The target is ribosome hibernation promoting factor from Pseudomonadota, a bacterial protein that helps keep idle ribosomes dormant. The binding site covers parts of two helices and the nearby loops and strands, mixing aromatic and charged side chains.

Target sequence: MQIDIQSRHFTLTEALRGYIKRRLGFALGSRDEHIRRVRVRLSDVNGPKGGDDKCCHVQVTLEHLPDIVIKDTEADLYRAIDRAADRADRTLGRRLARQRTRGRSTAMRPQLTTAEIL

Starting binder, a 118-residue nanobody: QVQLQESGGGLVQAGGSLRLSCAASGSISSISLMGWYRQAPGKEREFVAAITSYGRTDYADSVKGRFTISRDNAKNTVYLQMNSLKPEDTAVYYCAVPVVDRVIKEYWGQGTQVTVSS

Computed backbone of the complex, before any changes:
């Protein structure tokens, strides 16, 4: 699974880069065969102002489905990363489950095409 | 500035245990992530473990199940309990604290030597 990390307002330090890769690897790694690329963008929305101003943008490019895009904004950058990763994991899981359900309700072919020919 | 003081290293037999501590002090408004890295002679520094202020932990695969990271937020102190030590764990262990403010800076301790004899 390829993870590309970009930062607009933060230096990508060894600790920050490592944390993002480990956190996304944990969150998404069980579904690696469905994932083409993960892109992470970090930014500081309003600079030194207080409040929720650290943003983690996660874009998951899938093999055969539309991209998943998560944007999470928190006061703590590491919390924004954690929550974005958790949300991406849950969204991917729901989307893959929905794909299987739709495939079952409309799919007559993997099993039935072979049987029909016979 | 942030100052980091590691302690708890030493010489131990294989299978033994050590507990490392790292106290952070200085001009800090808050510390989100605290972590441990290690470097053996002639090797690149590698990640060992990290913990957030809200309790999320992260471990290198090589230490999972043997090492436990914890922290005391009131003291800005992180601990690494190292059990079932192996000669491969021999390294200088560094405490690392990334501080996210207007920029990201990484502060590193001077390191504490851990030597595991067979």
């Amino acid at each position: 699974m390829q993870i590309d990390i970009q930062s607009r307002h933060f230096t990508l330090t060894e600790a920050l880069r490592g944390y993002i890769k480990r956190r996304l690897g944990f969150a998404l790694g069980s579904r690696d065969e469905h994932i083409r690329r993960v892109r992470v963008r970090l930014s500081d929305v309003n600079g030194p102002k207080g409040g929720d101003d650290k943003c983690c943008h996660v874009q998951v490019t899938l093999e055969h489905l539309p991209d998943i895009v998560i944007k999470d904004t928190e006061a703590d950058l590491y919390r924004a990363i954690d929550r974005a990763a958790d949300r991406a994991d849950r969204t991917l899981g729901r989307r893959l489950a929905r794909q299987r359900t739709r495939g079952r309700s409309t799919a007559m072919r993997p099993q039935l095409t072979t049987a029909e020919i016979l | 500035q942030v100052q980091l003081q590691e302690s708890g290293g030493g010489l131990v037999q294989a299978g033994g245990s050590l507990r490392l501590s790292c106290a952070a002090s200085g001009s800090i408004s808050s510390i989100s992530l605290m972590g441990w890295y290690r470097q053996a002679p002639g090797k690149e520094r590698e990640f060992v473990a990290a913990i957030t202020s809200y309790g999320r932990t992260d471990y290198a695969d090589s230490v999972k199940g043997r090492f436990t990271i914890s922290r005391d937020n009131a003291k800005n102190t992180v601990y690494l309990q190292m059990n079932s030590l192996k000669p491969e764990d021999t390294a200088v262990y560094y405490c690392a604290v990334p501080v996210v403010d207007r920029v990201i800076k990484e502060y590193w301790g001077q390191g504490t030597q851990v030597t595991v004899s067979s």

All structures here are modeled, so read every effect on binding as a prediction, not a measurement. Numbering runs sequentially along each chain, with no antibody scheme. Every change is made in the binder, starting from the best design so far, called the parent.

Q: Does Ser32Arg with Leu33Glu weaken binding?

A: Yes, predicted binding falls sharply. In the parent's CDR1, Ser32 hydrogen-bonds to target Asp76, and Leu33 rests against target Tyr19 and Tyr78. The variant cannot be placed reliably, so its contacts are unknown. Burying a charge against those rings may be costly, but neither change is tested alone. The parent stays.

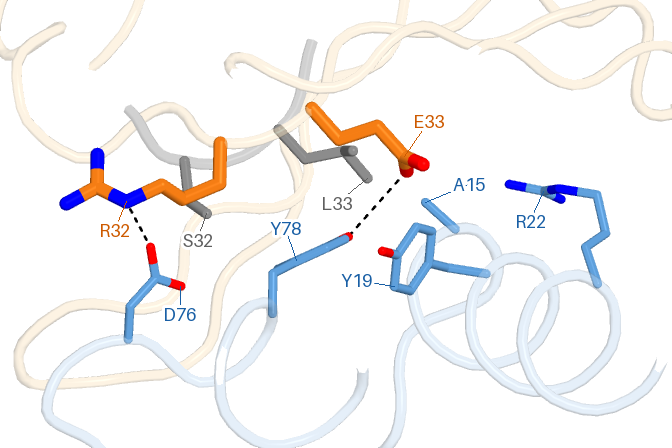
Ser32Arg and Leu33Glu near target Tyr19, Asp76 and Tyr78, with old side chains gray, new ones orange and target residues blue. Dashes in these pictures mark polar contacts in a single prediction; the text goes by what most predictions agree on, which may be fewer bonds.

Q: Would Pro98Val with Asp101Thr help or hurt the interaction?

A: Help, the model predicts. In CDR3, Val98 keeps proline's contact with target Tyr78 but not Ala15. Asp101 only grazes the target, whereas Thr101 makes a backbone hydrogen bond to target Lys54. That bond, or removing a negative charge near target Asp44, may contribute. Binder Ser32 also trades its bond to target Asp76 for contact with Tyr78. Both changes carry forward.

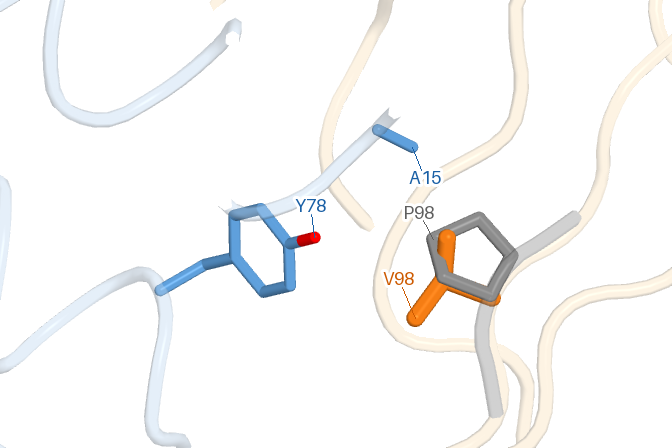
Pro98Val beside target Ala15 and Tyr78.

Q: For Val100Tyr with Ile104Trp, in which direction does binding move, if any?

A: Downward: predicted binding deteriorates. Tyr100 exchanges packing against target Lys54 and Leu77 for a hydrogen bond to Asp44, while Trp104 keeps target Phe10 and swaps Leu16 for Leu77. Binder Val98, Thr101 and Glu106 each lose a contact, suggesting that the added bulk displaces CDR3. Neither change is kept.

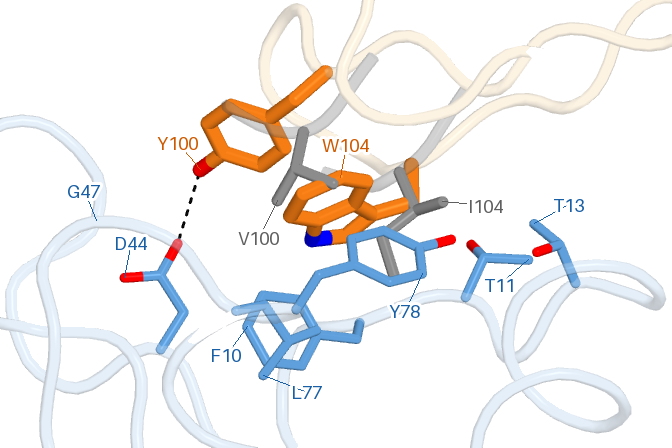
Val100Tyr and Ile104Trp with target Phe10, Asp44 and Leu77.

Q: What does Glu106Ser do to target engagement?

A: Much weaker engagement is expected. Glu106, in CDR3, hydrogen-bonds to target Thr13 and the Ala15 backbone at the start of a helix, where exposed amides generally welcome a carboxylate. Serine, probably too short, makes no lasting contact, and framework residues Arg45 and Trp108 lose hold of target Glu14. Glutamate stays.

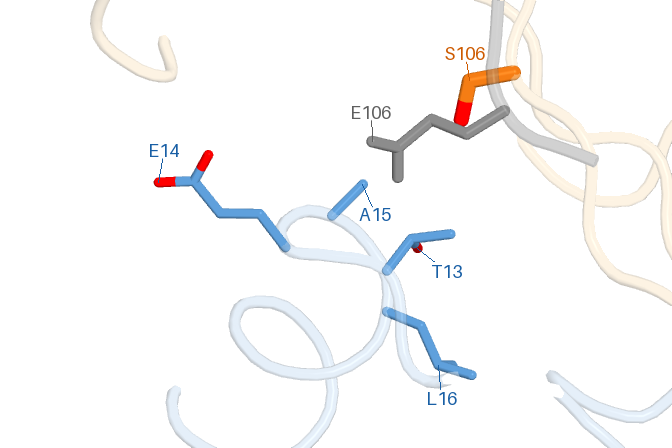
Glu106Ser beside target Thr13, Glu14 and Ala15.

Q: Will the target be bound less tightly after Ser53Ile and Arg56Lys?

A: No, about equally tightly in the model. In CDR2, either residue at 53 merely brushes target Asp76. Lys56 loses arginine's salt bridges to target Asp82 and Asp86, while binder Ser32 regains its bond to target Asp76. The bridges may be dispensable, or their loss offset. The parent stays.

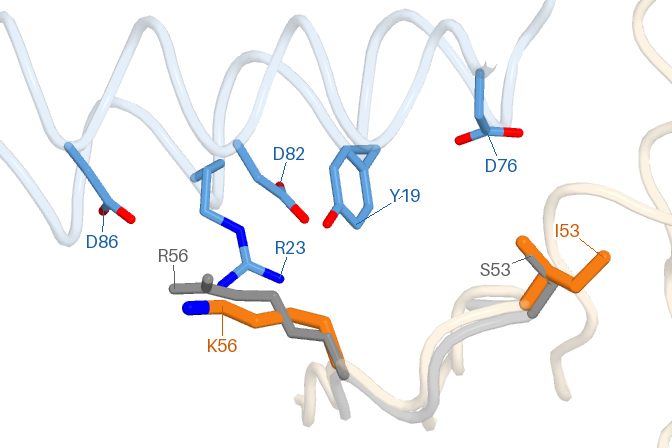
Ser53Ile and Arg56Lys with target Arg23, Asp76, Asp82 and Asp86.

Q: So if I introduce Ser32Asn, does binding go down?

A: No, predicted binding goes up. The parent's Ser32 lies against target Tyr78; asparagine keeps that contact and adds a hydrogen bond to target Asp76. Its longer side chain plausibly serves both neighbors more easily. Asn32 carries forward.

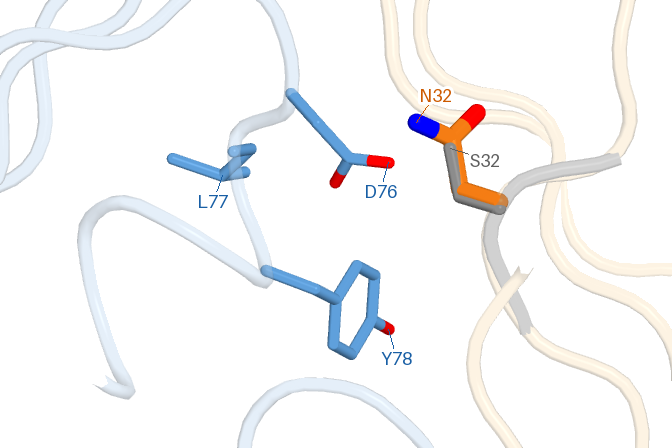
Ser32Asn beside target Asp76 and Tyr78.

Q: Does Asn32Ser with Thr52Ile weaken binding?

A: Yes, greatly, by prediction. Ser32 retains asparagine's contacts here, and Ile52 in CDR2 touches target Tyr78 as well as Tyr19. However, binder Leu33 loses target Tyr19, and binder Tyr54 loses its bonds to the target backbone. Isoleucine may crowd its neighbors, although the pair also undoes the previous gain. Both changes are dropped.

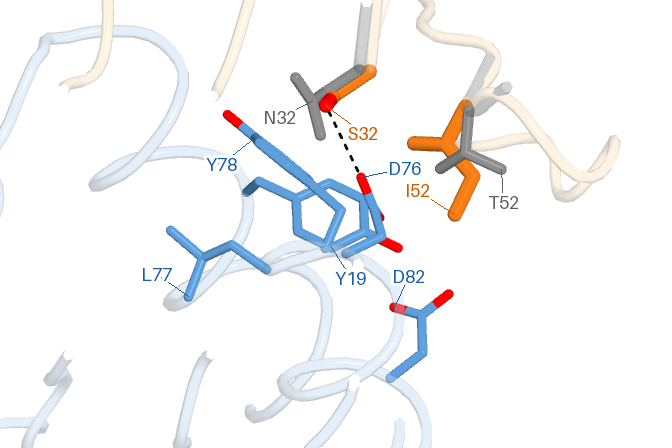
Asn32Ser and Thr52Ile with target Tyr19, Asp76 and Tyr78.

Q: Would Ile104Pro help or hurt the interaction?

A: Neither, really, in the model. Proline keeps target Phe10 and touches Leu16 instead of Thr13. Binder Val103 gains contact with target Phe10 while binder Glu106 loses its bond to target Thr13, perhaps an even trade. The parent stays.

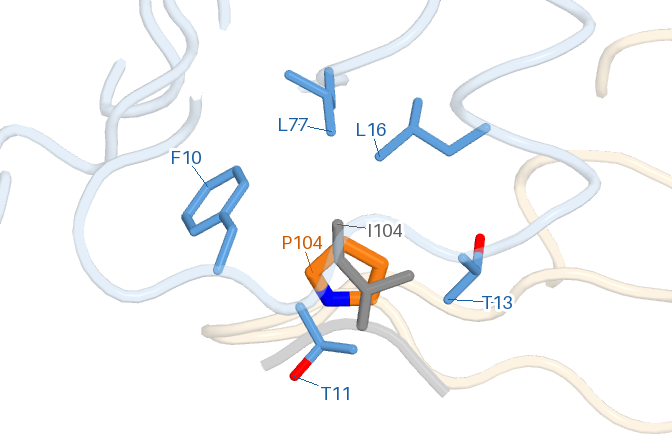
Ile104Pro among target Phe10, Thr13 and Leu16.

Q: For Tyr54Ile, in which direction does binding move, if any?

A: Steeply downward, the model predicts. Tyr54 in CDR2 packs against target Tyr78, Arg79 and Asp82, hydrogen-bonding to Asp82 and the backbone of the other two. Isoleucine only skims Arg79, presumably because it lacks the ring's reach and the hydroxyl. Tyrosine stays.

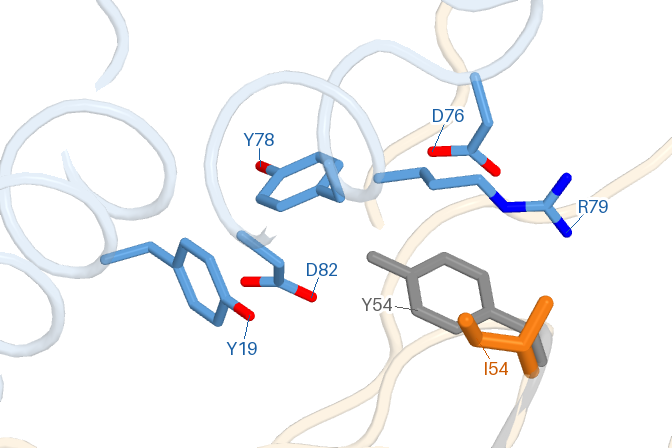
Tyr54Ile facing target Tyr78, Arg79 and Asp82.

Q: What do Leu33Arg and Thr101Ser do to target engagement?

A: Much weaker engagement is predicted. Arg33 still lies against target Tyr19 and Tyr78, and binder position 101 makes only glancing contact before and after. Binder Thr52 shifts from target Tyr19 to Tyr78, and binder Glu106 stops packing against target Ala15. As in the first trial, a charge at 33 may suit this aromatic patch poorly, though it is again not isolated. Neither change is kept.

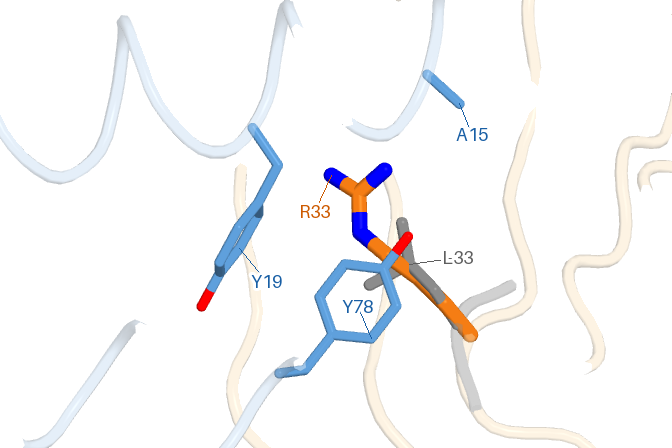
Leu33Arg beside target Tyr19 and Tyr78.

Q: Will the target be bound less tightly after Asp58Trp and Arg102His?

A: Yes, far less tightly, by prediction. In CDR2, Trp58 replaces a salt bridge to target Arg22 with packing against Tyr19, Arg23 and Phe26, and binder Arg56 stops leaning on target Arg23. Binder position 102 remains peripheral. The new packing may not repay the lost charge pairing, though His102 could share the blame. The parent stays.

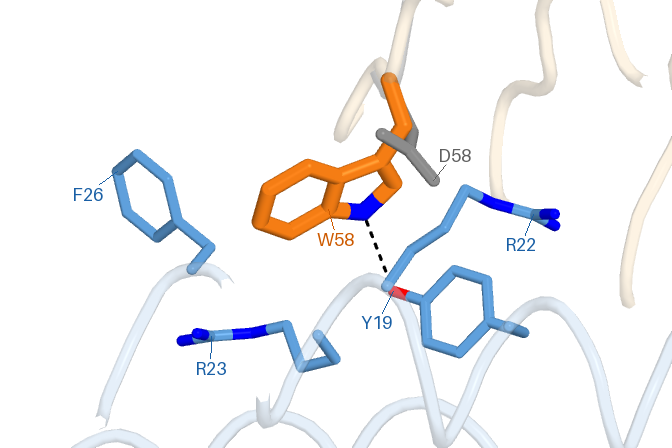
Asp58Trp with target Tyr19, Arg22, Arg23 and Phe26.

Q: So if I introduce Glu106Arg, does binding go down?

A: Yes, predicted binding drops sharply. The parent's glutamate bonds to target Thr13 and the backbone of Glu14 and Ala15, whereas the variant finds no dependable binding arrangement. Although target Glu14 might seem to invite a positive partner, accepting hydrogen bonds from the helix end appears more important. Glutamate stays.

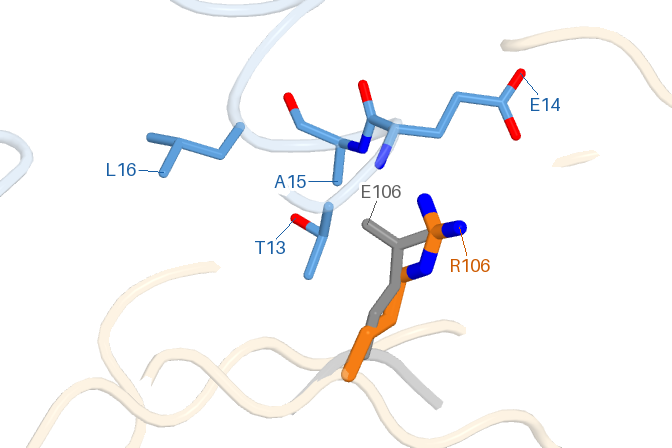
Glu106Arg near target Thr13, Glu14 and Ala15.

Q: Does Ile104Asn weaken binding?

A: No, modeled binding looks unaffected. Asparagine keeps target Phe10 and replaces packing against Thr13 with hydrogen bonds to Thr13 and the Thr11 backbone. These may only repay the cost of stripping water from the amide. The parent stays.

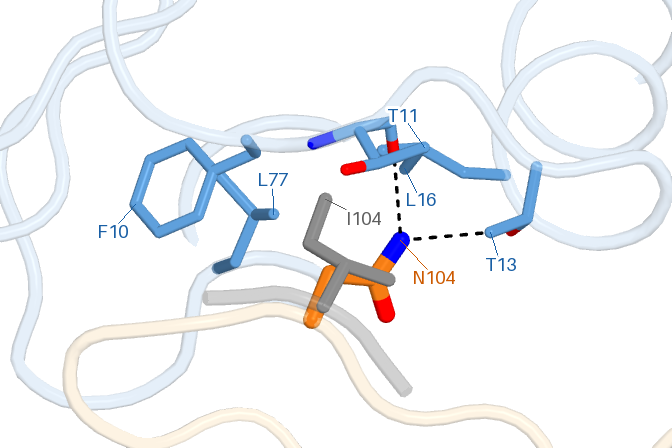
Ile104Asn with target Phe10, Thr11 and Thr13.

Q: Would Val103Ile help or hurt the interaction?

A: Neither, by prediction. Val103 has no persistent target contact, and isoleucine just brushes target Phe10, probably too lightly to matter. The change is not kept.

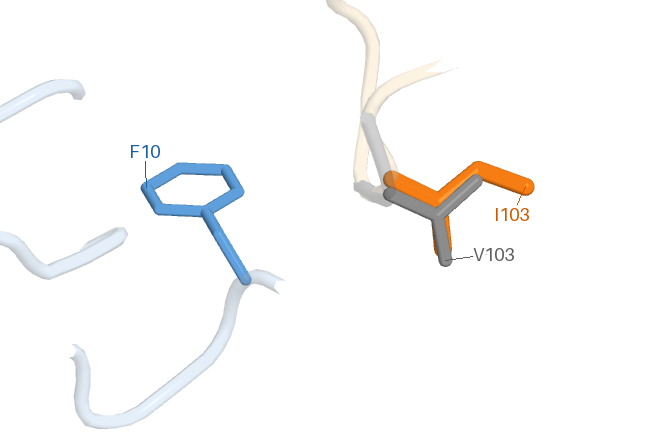
Val103Ile near target Phe10.

Q: For Val99Ile with Ile104Val, in which direction does binding move, if any?

A: Upward: predicted binding improves. Binder position 99 has no stable target contact either way, while Val104 keeps target Phe10 and exchanges Thr13 for Leu16. Proline makes that same exchange without benefit, so the contacts alone do not explain the gain; CDR3 shape may contribute. Both changes carry forward.

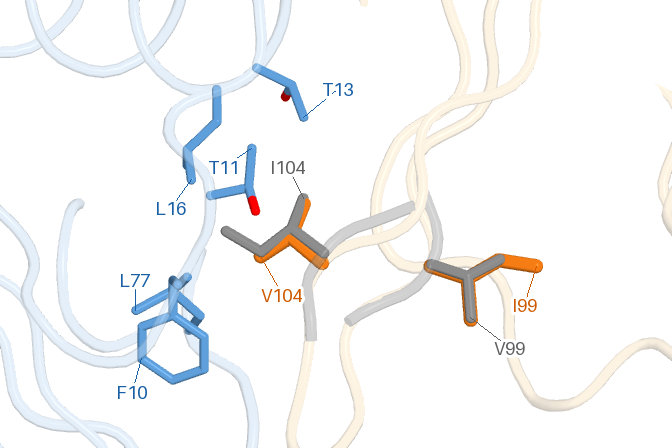
Val99Ile and Ile104Val with target Phe10, Thr13 and Leu16.

Q: What do Val100Phe and Arg102Lys do to target engagement?

A: Much weaker engagement is expected. Phe100, like valine, contacts target Lys54 and Leu77. In this parent, Arg102 hydrogen-bonds to the backbone of target Gly47, a link that lysine loses. That loss, extra bulk at 100, or both could be responsible. The parent stays.

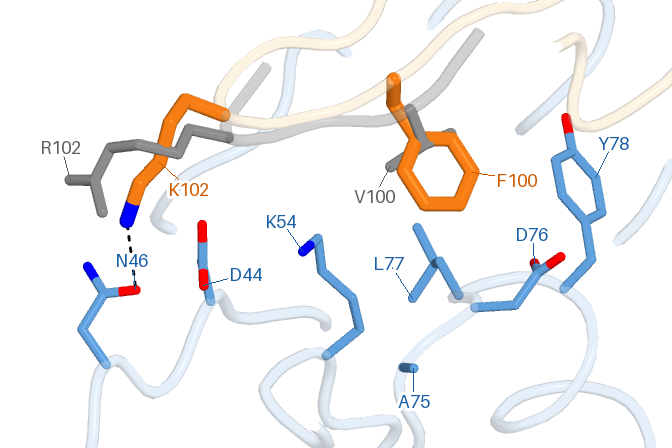
Val100Phe and Arg102Lys with target Asp44, Lys54 and Leu77.

The best design overall combines Ser32Asn, Pro98Val, Val99Ile, Asp101Thr and Ile104Val, and is predicted to bind far better than the starting nanobody, with a confidently modeled interface.

Final sequence: QVQLQESGGGLVQAGGSLRLSCAASGSISSINLMGWYRQAPGKEREFVAAITSYGRTDYADSVKGRFTISRDNAKNTVYLQMNSLKPEDTAVYYCAVVIVTRVVKEYWGQGTQVTVSS

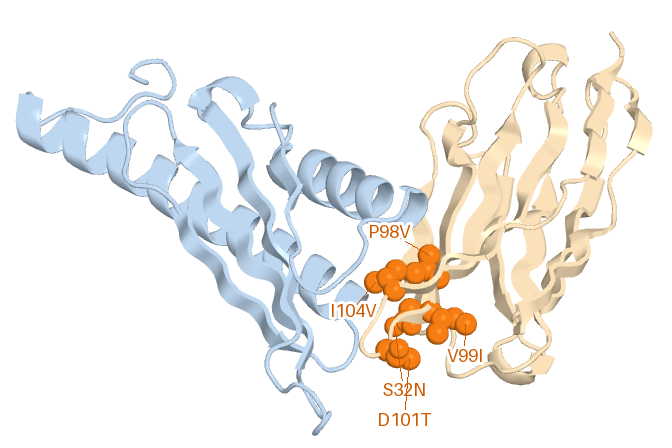
The final complex, with the target pale blue, the binder pale orange and side chains that differ from the start as orange spheres.

The predictions favor a binder anchored by Tyr54, whose ring and hydroxyl engage target Tyr78, Arg79 and Asp82, and by Glu106, whose carboxylate meets the helix beginning at target Thr13. They also favor Asn32 for spanning target Asp76 and Tyr78. Paired changes suggest, less directly, keeping the binder's hydrophobic Leu33, small Thr52, acidic Asp58 and long, basic Arg102, along with compact Val98, Val100 and Thr101. Binder position 104 tolerates several modest side chains against target Phe10, with valine in the best combination.

The predictions argue against isoleucine at binder position 54 and serine or arginine at 106. More tentatively, they discourage charge at 33, extra bulk at 52, and large aromatic rings at 58, 100 or 104.